# Side-chain changes in a minibinder against 5-oxoprolinase subunit A 1

Target, 5-oxoprolinase subunit A 1 (possibly a single domain): MKIGINSDMGEGFGNYRICDDEALMSIVSSANVACGFHAGDPIIMDRMVRLAKQKGVEVGAHPGLPDLLGFGRRVIQMDAAELEKHMVYQIGALQAIAANAGHRVTHVSFHAAMGNMVNADPDMADVVARAIATINRDFIVFSQPDAEIVRAARKVGLRTLTLFLADRAYDENGHLVSRKLPNSVVTSTEAVAERVKRFLDSGTVQTIEGKSIKVEARSILIHSDTPGSVNLAGTVRRVIEQGGGEVTPATVLLN

Starting minibinder, 63 residues: VPKDELNEDQNERLFELMEEWVEENVGPPNRIPTAAEEAGFKAFLQAVHDEFLRQQAEEAARQ

Modelled complex:
Amino acid sequence: MKIGINSDMGEGFGNYRICDDEALMSIVSSANVACGFHAGDPIIMDRMVRLAKQKGVEVGAHPGLPDLLGFGRRVIQMDAAELEKHMVYQIGALQAIAANAGHRVTHVSFHAAMGNMVNADPDMADVVARAIATINRDFIVFSQPDAEIVRAARKVGLRTLTLFLADRAYDENGHLVSRKLPNSVVTSTEAVAERVKRFLDSGTVQTIEGKSIKVEARSILIHSDTPGSVNLAGTVRRVIEQGGGEVTPATVLLN
Amino acid sequence: VPKDELNEDQNERLFELMEEWVEENVGPPNRIPTAAEEAGFKAFLQAVHDEFLRQQAEEAARQ
């Protein structure tokens, strides 16, 4: 079985770091690089791109709302045109940094509240997907299955990569359990290992209610701000490889 | 724990402090922060981060 591993990267600013990005970069096949709005800055972005190039990791833009203070998690109301421009600005910034470093941007993965907006609002999803396709028709859109952004991306001919979030609990409807609720984040290496084994074997996850649901995914995500994220990502890779799987970049998976 | 990284408990506490600071200094409704608010937040977060790293170094020195 061929499957990806991806994580958000460079989600600090100045001296602040969420996690050991270099260690994560040695594990993942795709890096979702923060673009300077919810996190990141030009120095961090350059470092992430150069590190990804060195490690043979694909780089994607990880745009968020212009809310450093809230890490892009606060809901800030804006119309589809405003959201689009914030996304386009961030993709452009990372593309220029990547080009200057001799690397490239291959995908878009939306952060937190921006992601929630494009996953739920069909009009925002349509506007955003058209803009992504205008920038580069070869971009891959990463998101959860059944999201409006996945529908909209496919409608305009963009490839999509659906994700299994190994560090988050699912409900019986296939939605992520709110971060405000207990047990919404899965931090045990044993629990993550079991969840990944189950997913690889049957394409299923046990929900917080104890039910079994299908998850259609071609890549496994660990959030960089999850406690112990480097160890969890390493566990995901180990489980894949011990099961005879191959960690594979998104452009190869979808080729 | 690497020398320049917060441990798991410190990271959890950092996010709590970020939320408290935003509630105290910005409050509702949610909006794009001003440049002054962003600068104040960065200074606050840097100070907390530096203190947590100092505590971590002190703990390592006792071991």

The site consisted mostly of target loops. One stretch ran from Phe13 to Asp20, another from Pro66 to Ile76, including the helical Leu68 and Leu69, and a third from Asp225 to Gly228. The binder faced them with its N-terminal loop, two helices and the connecting loop.

Every structure and binding outcome described here came from computation, with no experimental measurement behind it. Each trial made one mutation in the current lead, the best design up to that point, and was compared with it.

## The helices and their connecting loop

Trial 1 made E8L in binder helix 1, where Glu8 rested against target Pro227. Predicted binding was far weaker, and the variant could not be placed reliably on the target. This position may need a polar side chain, although the proline contact alone did not explain so large an effect.

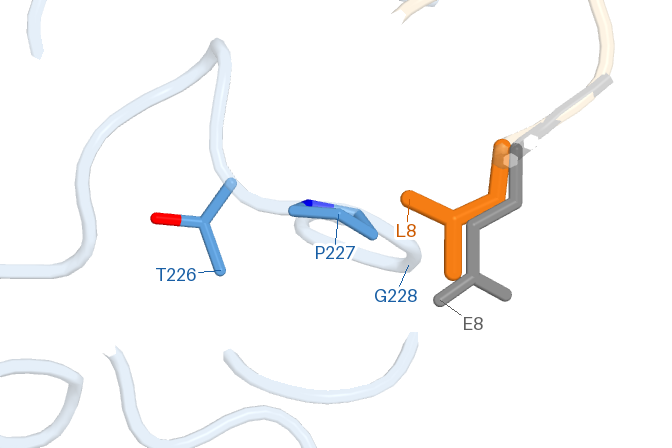
E8L overlaid on the earlier design's pose near target Thr226, Pro227 and Gly228, with the old side chain gray, the new one orange and target residues blue. Only one of the repeated predictions is pictured each time, with dashes for its possible hydrogen bonds; some don't hold up in repeat predictions, and the text doesn't count them.

In helix 2, binder Phe41 lay against a hydrophobic patch formed by target Phe13, Leu68 and Leu69. Trial 2 introduced F41V, and predicted affinity decreased. Valine reached only Leu69, suggesting that it was too short to cover the patch as the ring had.

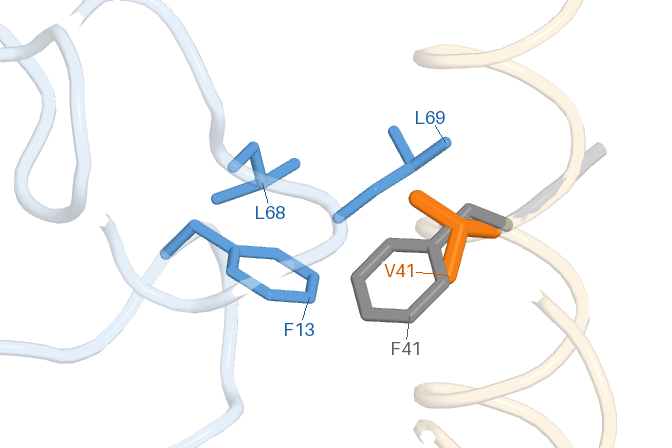
F41V beside target Phe13, Leu68 and Leu69.

Trial 3, N30W, moved to the connecting loop, where binder Asn30 touched target Arg74 and Val75 and hydrogen-bonded to the Val75 backbone. The mutation was predicted to diminish binding. Tryptophan kept only the Arg74 contact, and binder Val22 and Arg31 lost their interactions with that arginine. The bulky indole may have shifted the loop.

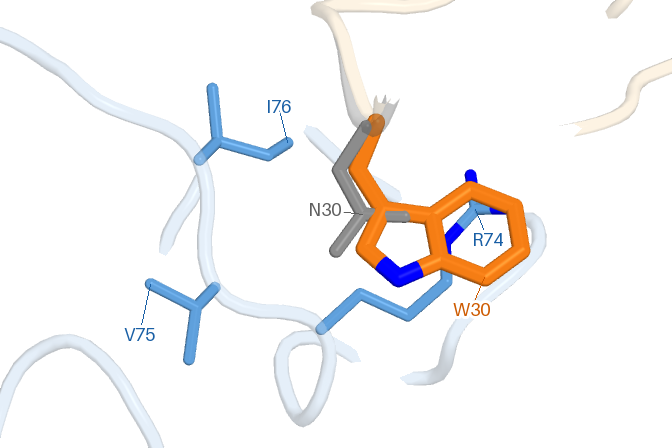
N30W with target Arg74, Val75 and Ile76.

The neighboring binder residue, Arg31, hydrogen-bonded through its backbone to target Arg74. With R31A in trial 4, predicted affinity decreased sharply, and no dependable binding mode emerged. Alanine has the same backbone groups, so that hydrogen bond did not account for the result.

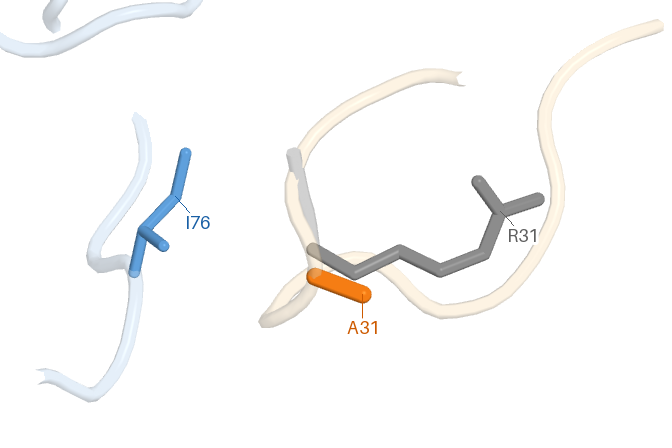
R31A near target Ile76.

Trial 5 returned to binder Phe41, the partner of target Phe13, Leu68 and Leu69, with F41A. This was predicted to diminish binding greatly, leaving the binder's placement uncertain. A methyl group probably left even more of the patch uncovered than valine had.

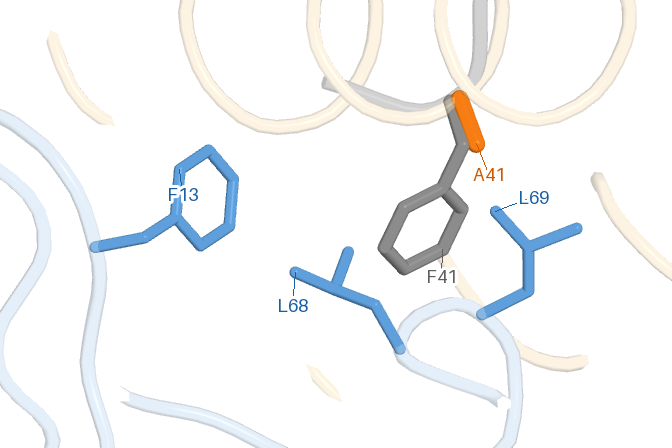
F41A with target Phe13, Leu68 and Leu69.

In trial 6, N30V replaced the binder asparagine that touched target Arg74 and bonded to the Val75 backbone. Predicted binding was essentially unchanged, and the mutation was not kept. Valine still touched Arg74, and although the loop lost its hydrogen bonds to Arg74 and Val75, binder Ile32 gained contact with target Ile76. Those bonds therefore seemed replaceable, making bulk the likelier problem with tryptophan.

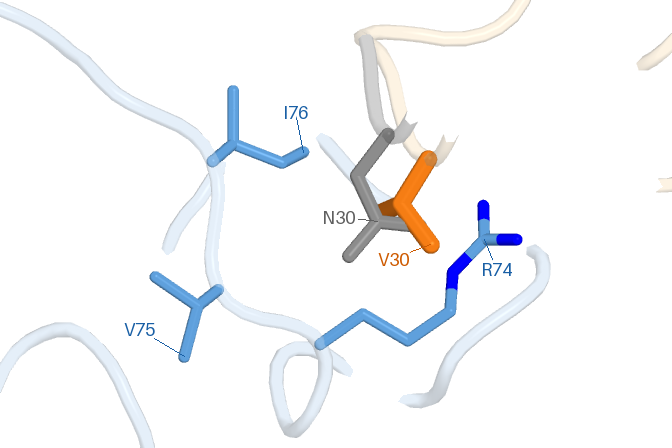
N30V beside target Arg74, Val75 and Ile76.

Trial 7, R31M, put a long, uncharged side chain where the binder backbone bonded to target Arg74. Predicted binding was much weaker, with no reliable docking arrangement. Since neither alanine nor methionine could stand in, arginine's charged tip may have supported the loop's shape or the overall electrostatics, though the contacts did not show how.

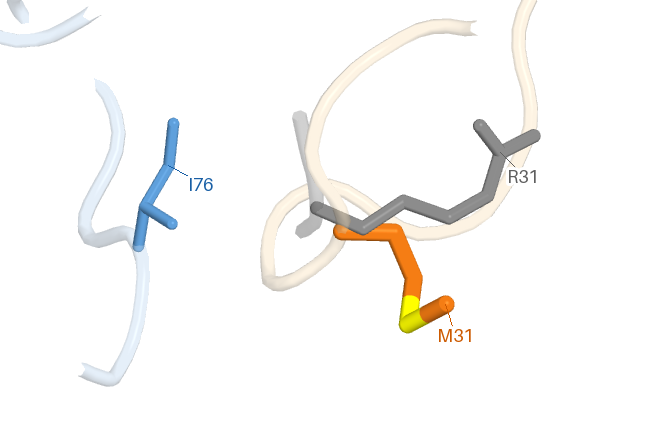
R31M near target Ile76.

F41Y, in trial 8, added a hydroxyl to the binder ring that covered target Phe13, Leu68 and Leu69. Predicted affinity decreased. Tyrosine retained those partners, but contacts shifted elsewhere, with binder Val22 and Asn30 no longer resting on target Arg74. The patch appeared to favor a large ring without a polar tip, which can be costly to bury.

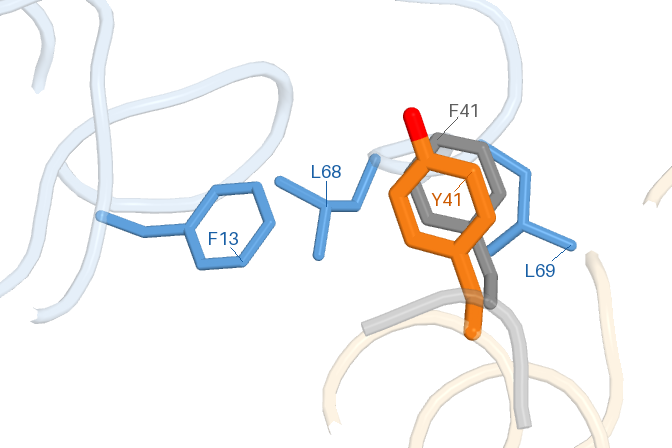
F41Y against target Phe13, Leu68 and Leu69.

Trial 9 made E38S in helix 2, where binder Glu38 lay along target Leu68 and Leu69. Predicted binding was weaker, so the starting design remained the current lead. Serine only grazed Leu69. Glutamate may have suited the spot because its methylene groups can meet leucines while its charged end stays in water.

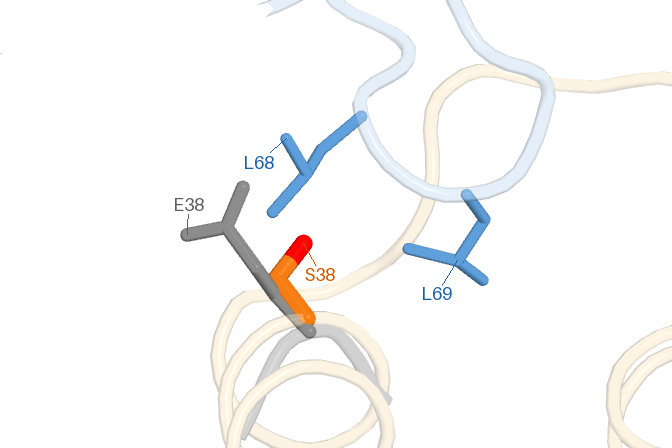
E38S with target Leu68 and Leu69.

## The middle of helix 1

Binder Met18 made only a glancing contact with target Leu69 before trial 10 introduced M18R. The mutation was predicted to boost binding, and this variant became the current lead. Arginine hydrogen-bonded to the backbone of target Leu68 and Leu69 and lay against Phe71, while binder His49 gained contact with target Asn15. Even hydrophobic residues offer backbone carbonyls, and arginine probably helped by reaching them with donors that methionine lacks.

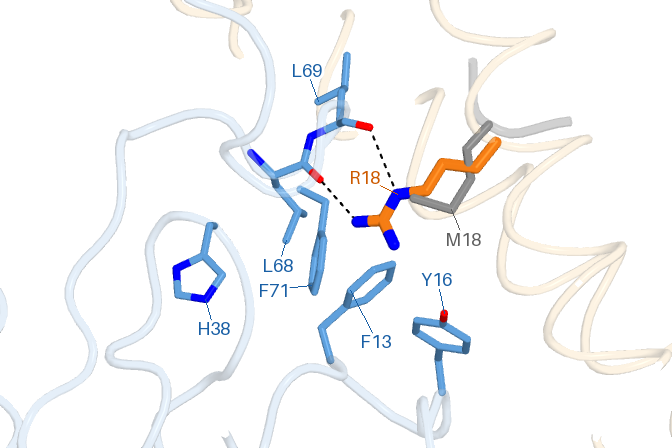
M18R among target Phe13, Tyr16, His38, Leu68, Leu69 and Phe71.

About a helical turn away, binder Phe15 contacted target Ile18 and Phe71. Trial 11 tested F15I with Arg18 in place, and predicted affinity decreased. Isoleucine made no persistent contact with the target, suggesting that hydrophobicity was insufficient without the ring's reach.

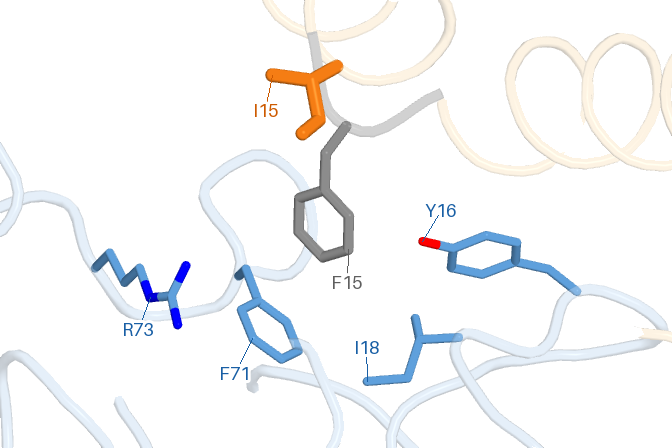
F15I with target Tyr16, Ile18, Phe71 and Arg73.

Trial 12, F15P, replaced the same ring between target Ile18 and Phe71. Predicted binding was far weaker, and the complex could not be modelled with confidence. Besides removing the ring, proline may have distorted helix 1, because it cannot donate a backbone hydrogen bond.

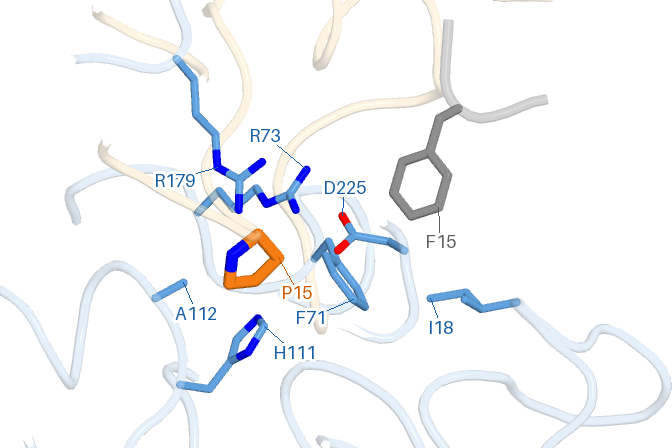
F15P overlaid on the earlier design's pose, with target residues including Ile18, Phe71, Arg73 and Asp225.

## The binder's loops and the target's leucine pair

In the N-terminal loop, binder Glu5 sat close to target Asp20, another negative charge. Trial 13 made E5V. Predicted affinity increased, and the mutation joined M18R in the current lead. Valine settled against target Cys19 and Asp20, and binder Pro2 also reached Asp20. Removing the repulsion probably let this loop lie closer to the target.

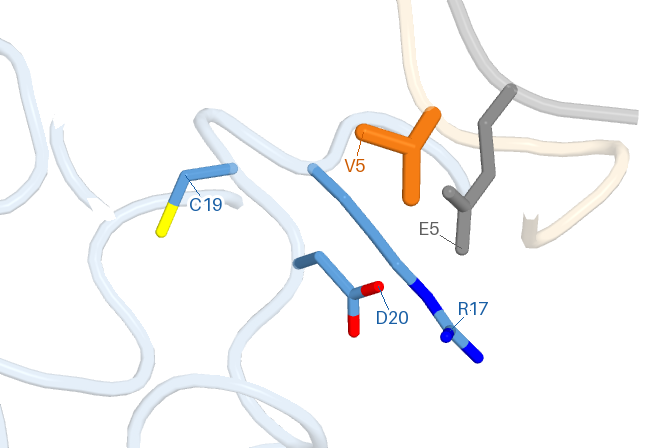
E5V beside target Arg17, Cys19 and Asp20.

Trial 14 placed I32P in the connecting loop, where binder Ile32 touched target Pro66. It was predicted to diminish binding and was dropped. Proline kept that contact and added target Ile76, so the contacts did not explain the outcome. Its restricted backbone may have strained the loop.

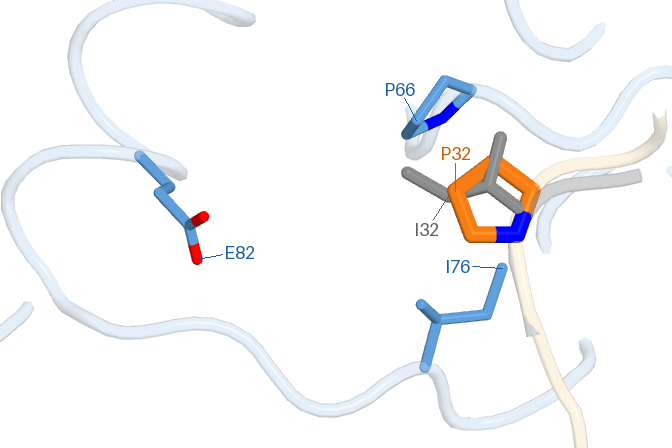
I32P with target Pro66, Ile76 and Glu82.

In the current lead, binder Glu38 leaned on target Leu68. With E38M in trial 15, predicted binding was weaker. Methionine met target Leu69 instead, binder Trp21 lost its contact with that leucine, and the contacts around target Arg74 rearranged. Taken with E38S, this suggested that the position favored both length and a charged end.

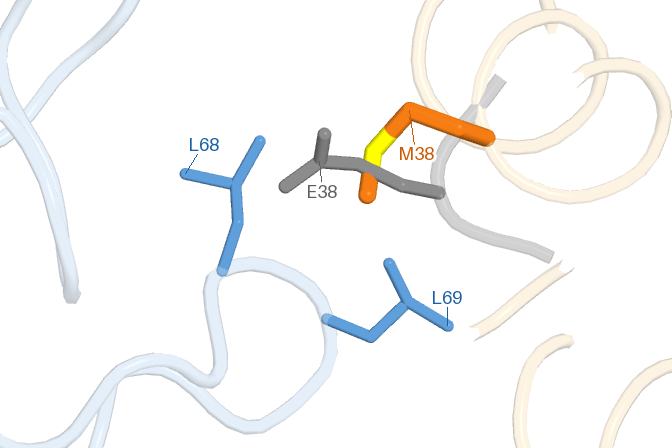
E38M beside target Leu68 and Leu69.

Trial 16, R18M, restored methionine where binder Arg18 now rested on target Phe71. Predicted affinity decreased, so arginine stayed. Methionine again only brushed target Leu69, and binder Phe15 and Val22 lost contact with target Asp225 and Arg74, respectively. The reversal supported the value of arginine's reach and polar tip, this time with Val5 present.

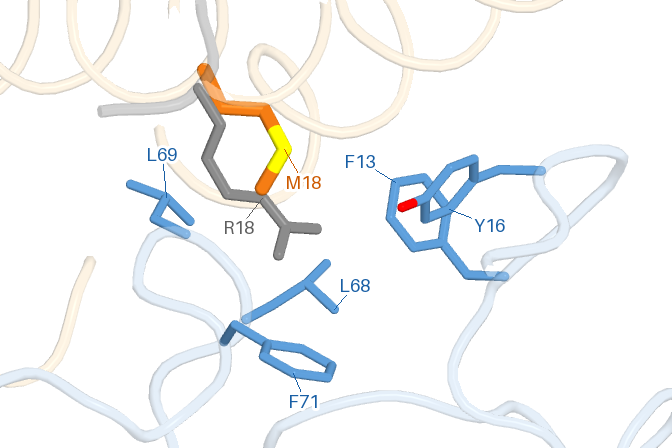
R18M among target Phe13, Tyr16, Leu68, Leu69 and Phe71.

Binder Leu6, in the N-terminal loop, had no lasting contact with the target. L6P, in trial 17, was predicted to boost binding and was carried forward. Proline itself only skimmed target Arg17, but binder Asn11 gained contact with target Ile18, binder Gln46 met target Phe13, and binder Arg18 hydrogen-bonded to target Tyr16. The benefit was probably indirect, with a stiffer loop helping to seat the helices.

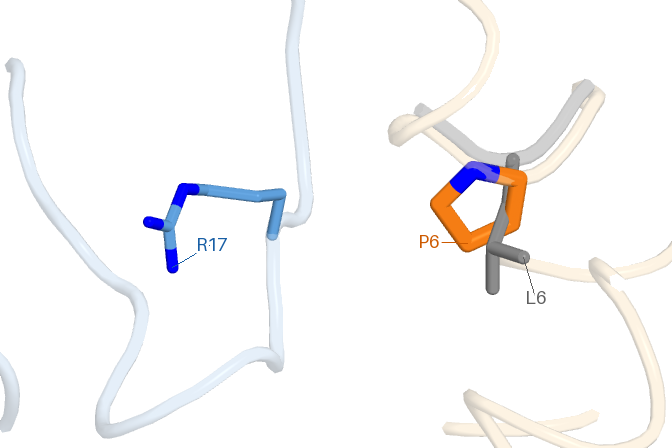
L6P near target Arg17.

## The interface as a whole

The best design carried E5V/L6P/M18R. Its predicted binding was far stronger than that of the starting design, and its interface was modelled with confidence.

Final sequence: VPKDVPNEDQNERLFELREEWVEENVGPPNRIPTAAEEAGFKAFLQAVHDEFLRQQAEEAARQ

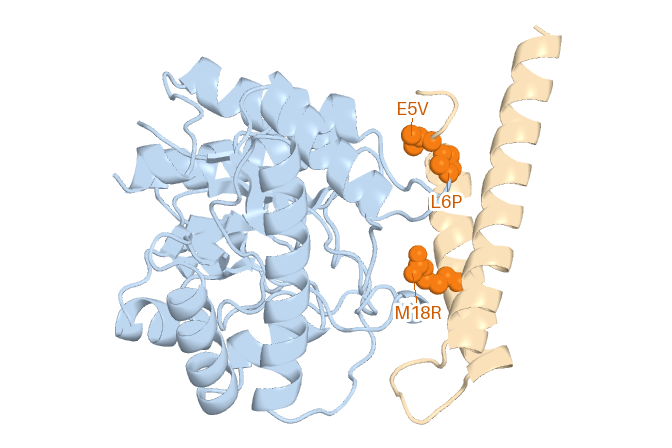
The final complex, with the target pale blue, the binder pale orange and the E5V/L6P/M18R side chains as orange spheres.

The predictions favored an interface built around two binder phenylalanines: Phe41 against target Phe13, Leu68 and Leu69, and Phe15 against target Ile18 and Phe71. At binder position 18 they preferred arginine, which could hydrogen-bond to target Tyr16 and the Leu68 backbone. In the binder's N-terminal loop, they favored an uncharged valine at 5 and proline at 6. They also supported keeping binder Glu8, Arg31, Ile32 and Glu38, for less certain reasons, while position 30 accepted asparagine or valine.

In the binder, the predictions argued against shrinking either phenylalanine, adding a hydroxyl at 41, placing a bulky ring at 30 or putting proline at 15 or 32, and against leaving a negative charge beside target Asp20.